# Minibinder design against the transcriptional regulator MraZ

The target was the transcriptional regulator MraZ from Acetobacteraceae.

Target sequence: MAAEGNPIGGQFRGTYRNRLDAKKRVSVPASFRTVLAGQGLVLRRSSKHNCIEAWPANLFAHDVPAITPNDFNDDEADDSYYVNYADTVDAVPDGEGRLVMDEGLLRFAGIKDSIAFLGKNQIFELWEPQAADDMIEAARIRMQERAAARRAAIANGGAA

Starting binder sequence: SAEWEEVLALMERKLAEGATPEMEGAYERFRLIMQNIEDNRGGVVDEEHEALLAVQRRRFMELV

Folding the sequences together gives this model.
């Protein structure tokens, strides 16, 4: 309902790093806990990168595509159900703001002893810290190469 | 692609010659990316994954 909308700026922003303890618990950044406002999380494997997506539970219920009545007769739709719903992990930060991390998710992401938390507006991601840095570096290099190629093309065309 | 498979094989050979934790980390990240591409993309490497693999190759080669 539109009447439920109220806080402005409920966004996950920035990058934070925290260590896993011996019991595989990790502190969720305080600013991210503020945005969560007491919600739990749904964790799942990213379909594109070796990282873990962390969805506020209310957002996951609303914004992940629902299976239609015809989906149970379609192998692709049925497979999507397993990926989007069955293959997820519910997680609620404890009273000290920590999550107990699932071993399978940690292995998927290559996470050993610390986690990078990357804010992505409505969700956040959990990465192996060096992999997160590598991803950002790769993106910057591609952007720089594209910009240089565009400048070279303009200069050659402009010089003619 | 065959190029990236050759890089993976090179990394494995270098690790056998003398591994450091940093080399093993870079190899593991590269291997995970390769496995994701195979599992979720049928081995087709898009531009974003190509750039990421290149970063991992460079980091590994700097350690050799």
């Amino acid at each position: 309902m539109a009447a439920e909308g109220n806080p402005i700026g409920g966004q996950f922003r920035g990058t934070y790093r925290n260590r896993l303890d011996a019991k595989k618990r990790v502190s969720v950044p305080a600013s991210f806990r503020t945005v969560l406002a007491g919600q739990g999380l749904v964790l799942r494997r990213s379909s594109k990168h070796n990282c873990i997506e962390a969805w506020p539970a209310n957002l996951f219920a609303h914004d992940v595509p629902a299976i239609t009545p015809n989906d149970f007769n379609d192998d692709e739709a049925d497979d999507s159900y397993y990926v989007n719903y069955a293959d997820t992990v519910d997680a609620v930060p404890d009273g000290e703001g920590r999550l107990v991390m699932d071993e399978g998710l940690l292995r998927f992401a290559g996470i050993k002893d610390s986690i990078a938390f990357l804010g992505k507006n409505q969700i956040f991601e959990l990465w192996e810290p060096q992999a997160a840095d590598d991803m950002i570096e790769a993106a910057r290099i591609r952007m720089q190469e594209r910009a240089a190629a565009r400048r070279a093309a303009i200069a050659n065309g402009g010089a003619a | 692609s065959a190029e990236w498979e050759e890089v993976l094989a090179l990394m494995e050979r270098k690790l056998a010659e003398g591994a450091t934790p940093e080399m093993e980390g870079a190899y593991e990240r590269f291997r995970l990316i390769m496995q994701n591409i195979e599992d979720n993309r049928g081995g087709v490497v898009d531009e974003e994954h190509e750039a990421l693999l290149a970063v991992q190759r460079r980091r590994f080669m700097e350690l050799v």

All structures and binding changes here were predicted by computer, not measured.

Design 1. Mutating the binder's arginine 29 to phenylalanine and leucine 32 to tryptophan gave much looser predicted binding than the reference (the best design so far, here the starting binder). In helix 2, Arg29 had formed salt bridges with the target's Glu128 and Asp134, while Leu32 grazed target Asn50, Phe108, Ala109 and Gly110. The variant could not be placed reliably. Lost charge pairing or added bulk could have been responsible.

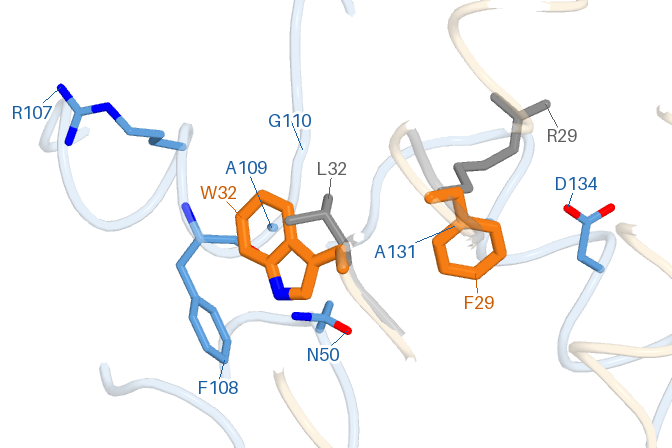
Arginine 29 to phenylalanine and leucine 32 to tryptophan, laid onto the earlier design's pose near target Asn50, Phe108 and Asp134, with old side chains gray, new ones orange and target residues blue. Dashes in these pictures mark polar contacts in a single prediction; the discussion ignores those that don't recur across predictions.

Design 2. Leucine 32 to tyrosine, on its own, was a probable impairment to binding. Leucine's light contact with the target's Asn50 and Phe108 to Gly110 gave way to an uncertain binding position. The larger ring may have fitted poorly, though there were no dependable contacts to show it.

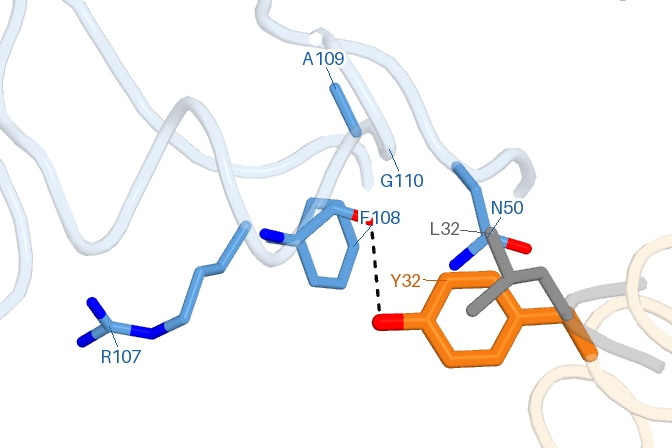
Leucine 32 to tyrosine, beside target Asn50 and Arg107 to Gly110.

Design 3. Carrying arginine 29 to glutamate and glutamate 48 to tyrosine, the binder was probably far weaker than the reference. Glu48, in helix 3, had made a salt bridge with the target's Lys48 and a hydrogen bond to its His49. No trustworthy complex emerged for the variant. Tyrosine removed the charge that matched that lysine, and Glu29 put an acid where arginine had paired with acids, so either could have hurt.

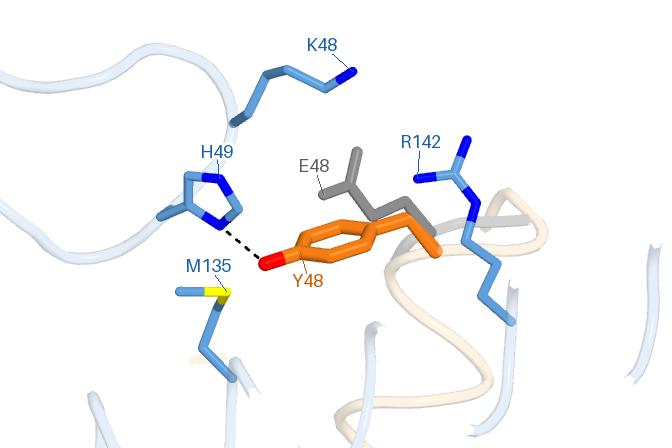
Glutamate 48 to tyrosine, with target Lys48, His49, Met135 and Arg142.

Design 4. Leucine 32 to arginine with alanine 51 to threonine greatly improved predicted binding. Arg32 rested against the target's Asn50, which leucine had only brushed. In helix 3, Ala51 had reached only target Arg142, whereas Thr51 also packed against Ala138 and Ile141. The branched side chain plausibly filled spare room along that target helix, but neither mutation was tested alone. This design became the reference.

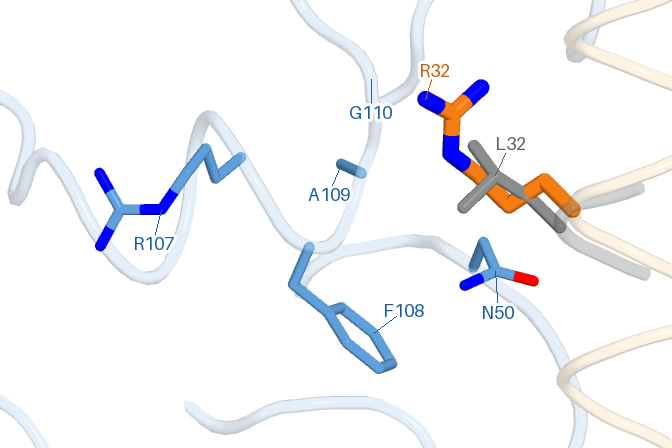
Leucine 32 to arginine, near target Asn50 and Arg107 to Gly110.

Design 5. With glutamate 48 to tyrosine and threonine 51 to histidine, the binder was predicted to hold the target much more loosely. Glu48 had paired with the target's Lys48, and Thr51 had nestled against its Ala138, Ile141 and Arg142. The variant's placement was too uncertain to trace new contacts. Tyrosine again removed the acid, and histidine may have been too large for threonine's niche.

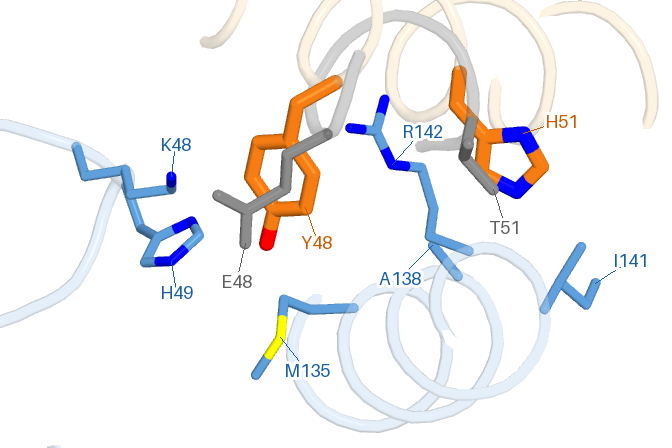
Glutamate 48 to tyrosine and threonine 51 to histidine, with target Lys48, His49, Ala138, Ile141 and Arg142.

Design 6. Arginine 32 to leucine with asparagine 40 to glutamine was a probable improvement. The restored Leu32 made only glancing contact again. Near the end of helix 2, Asn40 had scarcely reached the target's Ser47, but Gln40 packed against it and hydrogen-bonded to the backbone of target Ser46, presumably helped by its extra methylene. The binder's Asn36 also gained a hydrogen bond to the target's Lys48 backbone and contact with its Asn50. This design became the reference, and showed that Arg32 was dispensable once Gln40 and Thr51 were present.

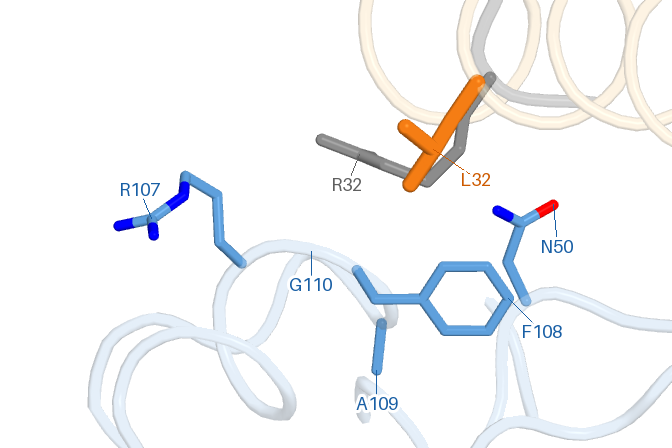
Arginine 32 to leucine, beside target Asn50 and Arg107 to Gly110.

Design 7. Carrying glutamate 48 to isoleucine and arginine 58 to histidine, the binder was probably much weaker than the reference. Ile48 lay against the target's His49, Met135 and Arg142, but lacked glutamate's salt bridge to Lys48 and hydrogen bond to His49. His58 made no lasting contact where arginine had paired with target Glu137. The binder's Asn36, Thr51 and Val55 also lost some packing. New hydrophobic contact apparently could not make up for the missing charge pairs.

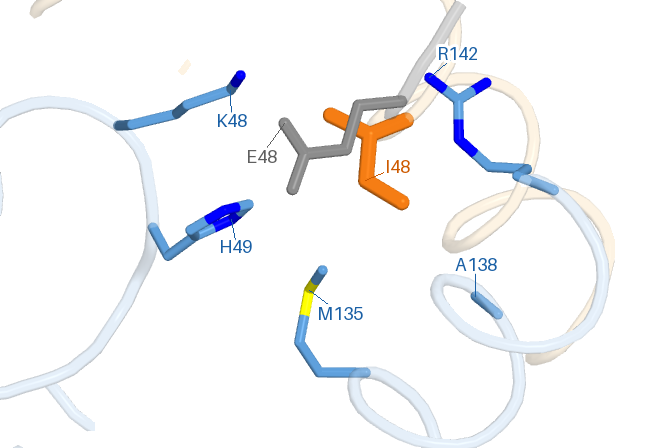
Glutamate 48 to isoleucine, with target Lys48, His49, Met135 and Arg142.

Design 8. Leucine 32 to glutamine sharply reduced predicted binding. Gln32 made a hydrogen bond to the backbone of the target's Arg107 in place of leucine's faint contacts with Asn50 and Phe108 to Gly110. That exchange did not explain so large a drop, but it showed that a new hydrogen bond need not be a gain.

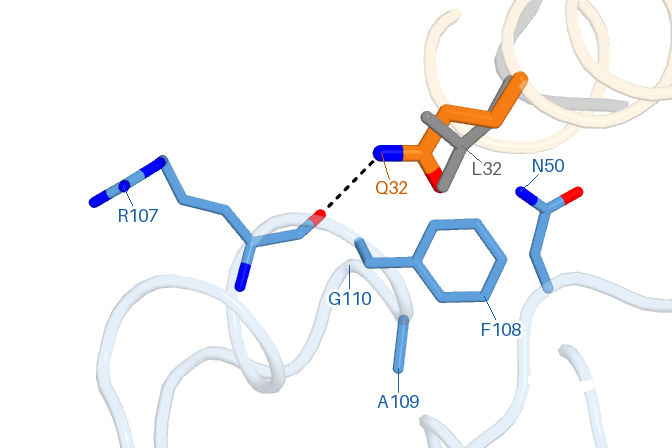
Leucine 32 to glutamine, near target Asn50 and Arg107 to Gly110.

Design 9. With aspartate 46 to glutamine and glutamine 56 to asparagine, predicted binding was looser. Asp46, in the loop before helix 3, had formed a salt bridge with the target's Lys48, and neutral Gln46 found no stable partner. The shorter Asn56 still touched target Asp134 but no longer hydrogen-bonded to it. The binder's Glu48 lost its hold on target His49, and the binder's His49 its packing on target Lys48. A new hydrogen bond from binder Arg41 to the target's Ser47 backbone apparently did not compensate.

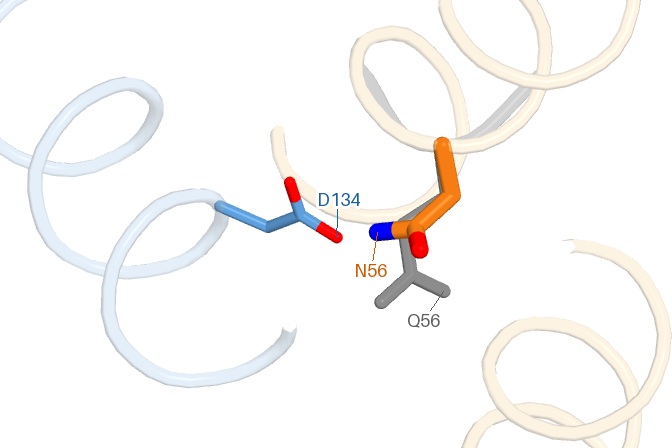
Glutamine 56 to asparagine, beside target Asp134.

Design 10. Valine 55 to lysine with arginine 59 to isoleucine was probably a large impairment. Lys55 formed salt bridges with the target's Asp134 and Glu137 but gave up valine's packing on Ala138. Arg59 had bridged those same acids, and Ile59 had no persistent contact. The binder's Arg29, Asn36 and Thr51 lost contacts too. Supplying the positive charge one helical turn earlier seemed a poor substitute for the original arrangement.

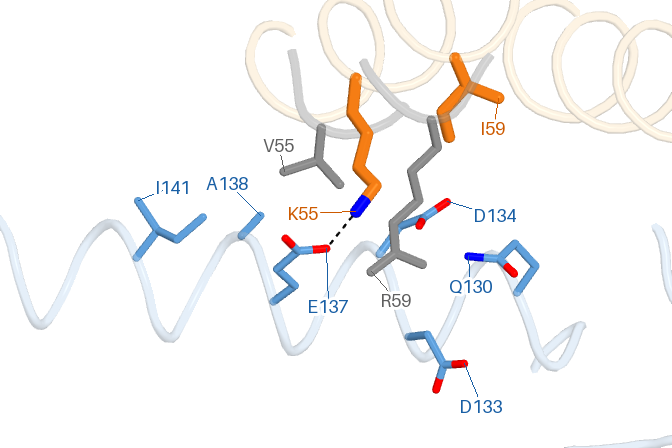
Valine 55 to lysine and arginine 59 to isoleucine, with target Asp134, Glu137 and Ala138.

Design 11. Carrying leucine 32 to tyrosine, now alongside Gln40 and Thr51, the binder was probably far weaker than the reference. Tyr32 pressed against the target's Gly110, which leucine had only skimmed, and the binder's Gln40 lost its contacts with target Ser46 and Ser47. The rigid ring may have nudged helix 2 away from that loop.

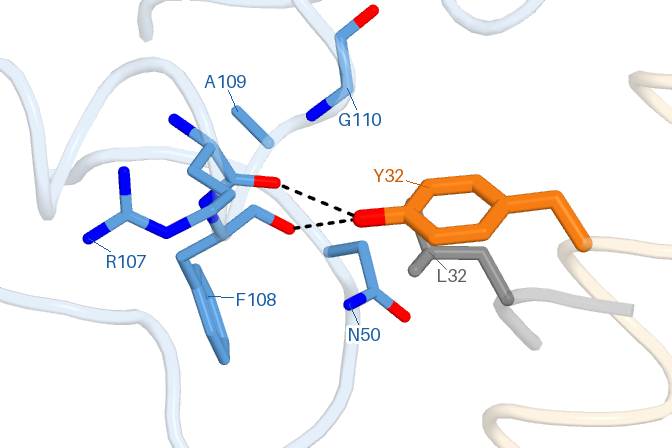
Leucine 32 to tyrosine, with target Asn50 and Arg107 to Gly110.

Design 12. Arginine 29 to glutamine with leucine 32 to phenylalanine greatly reduced predicted binding. Arg29 had paired with the target's Glu128 and lain against its Gln130 and Ala131, while Leu32 sat lightly by target Asn50 and Phe108 to Gly110. As in design 1, which also combined a neutral residue at 29 with an aromatic one at 32, no reliable arrangement was found and the two effects could not be separated.

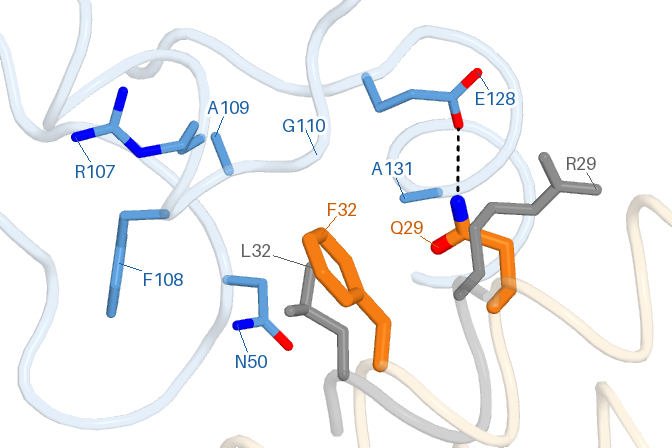
Arginine 29 to glutamine and leucine 32 to phenylalanine, near target Asn50, Phe108, Glu128 and Ala131.

Design 13. With isoleucine 33 to valine and valine 55 to histidine, the binder was predicted to bind about as well as the reference. Val33, like isoleucine, only brushed the target's Asn50. His55 kept contact with target Asp134 and Glu137 but not Ala138. The binder's Arg29 and Arg58 lost salt bridges, and its Arg59 some packing. The contacts did not explain why these losses cost so little, and the reference was kept.

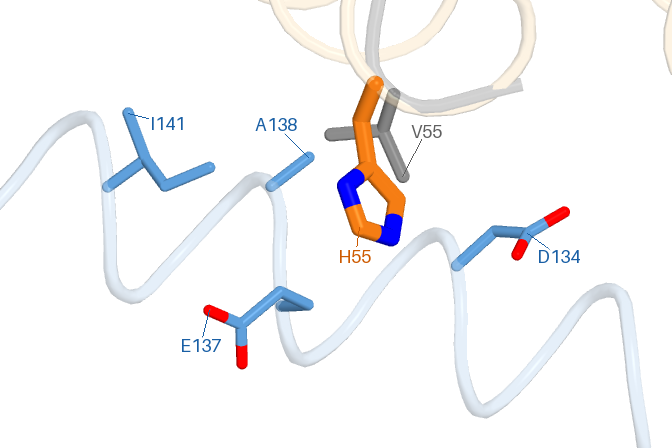
Valine 55 to histidine, with target Asp134, Glu137, Ala138 and Ile141.

Design 14. Arginine 29 to lysine with glutamine 40 to glutamate was a probable impairment, and a large one. Lys29 preserved the salt bridge to the target's Glu128 and the packing on its Gln130 and Ala131. Glu40 lost the hydrogen bond to the target's Ser46 backbone and only grazed Ser47. Glutamate cannot donate a hydrogen bond as glutamine's amide can, which made it the likelier cause, although lysine was not cleared.

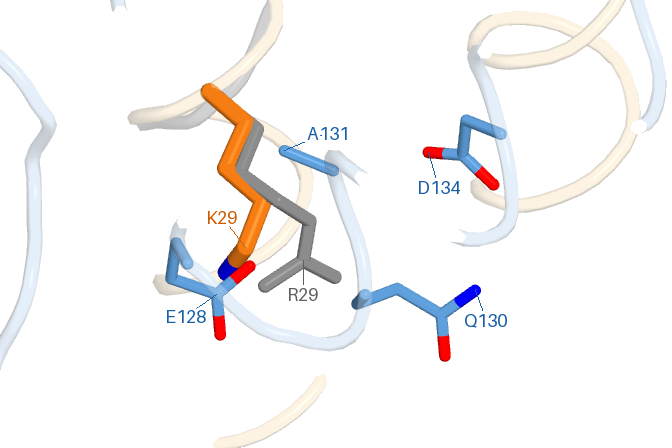
Arginine 29 to lysine, with target Glu128, Gln130, Ala131 and Asp134.

Design 15. Carrying glutamine 40 to serine and arginine 59 to leucine, the binder was probably much weaker than the reference. Ser40 hardly touched the target's Ser47 and seemed too short to reach the Ser46 backbone. Leu59 only skimmed target Asp134, without arginine's salt bridges to it and Glu137, and the binder's Gln56 lost packing on Asp134. Both helices had given up polar contacts, so either mutation could have accounted for the drop.

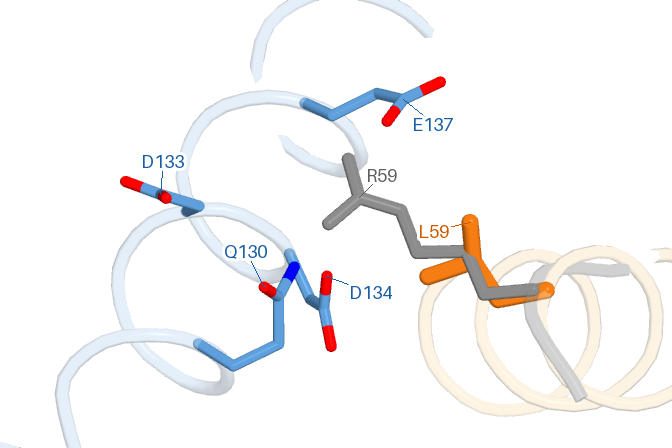
Arginine 59 to leucine, with target Gln130, Asp133, Asp134 and Glu137.

Design 16. Isoleucine 33 to threonine improved predicted binding. Both side chains made only marginal contact with the target's Asn50. The binder's His49 gained packing against the target's His49, while salt bridges from binder Arg29 to target Glu128 and binder Arg59 to target Glu137 disappeared. A smaller, polar residue may have suited this edge of the interface, but the contacts gave no clear explanation. This design became the reference.

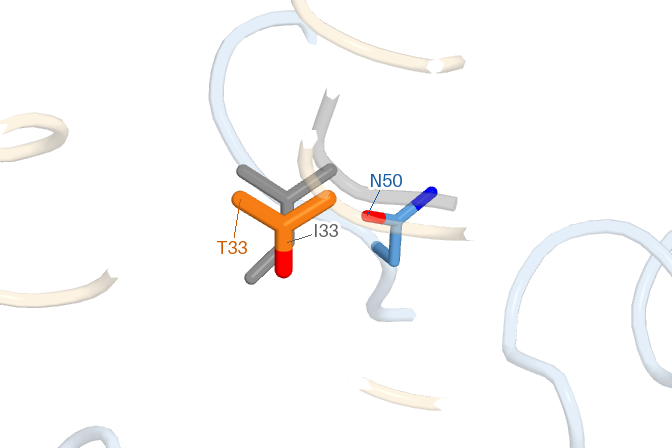
Isoleucine 33 to threonine, beside target Asn50.

Design 16 was the best overall, with a confidently modelled interface and far better predicted binding than the starting binder. It carried isoleucine 33 to threonine, asparagine 40 to glutamine and alanine 51 to threonine.

Final binder sequence: SAEWEEVLALMERKLAEGATPEMEGAYERFRLTMQNIEDQRGGVVDEEHETLLAVQRRRFMELV

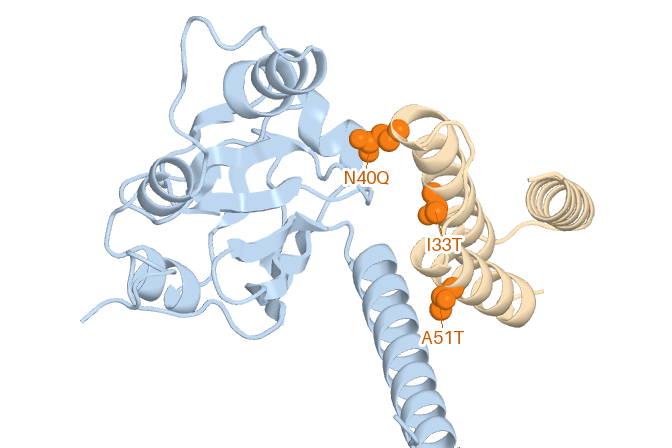
The final complex, with the target pale blue, the binder pale orange and the side chains that differ from the start shown as orange spheres.

The predictions favored a binder that engaged both the target's Ser46 to Asn50 loop and its helix from Gln130 to Arg142. At the loop, they favored acids at binder positions 46 and 48 to pair with target Lys48, and hydrogen bonds to the target backbone from Asn36, Gln40 and His49. Position 40 appeared to need a donor with glutamine's reach.

Along the target helix, they favored compact packing from the binder's Thr51, Leu52 and Val55 around target Ala138, although histidine at 55 was tolerated alongside Val33. The target's Asp134 and Glu137 were best met by arginines at binder positions 29, 58 and 59, with Gln56 hydrogen-bonding to Asp134. Most of these preferences rested on paired mutations or on contacts alone.

Single mutations gave firmer evidence beside target Asn50, where threonine beat isoleucine at binder position 33 and leucine beat tyrosine and glutamine at 32. Overall, the predictions argued against aromatic rings or glutamine at 32, glutamate or serine at 40, and replacing the charge-paired acids and arginines with neutral residues.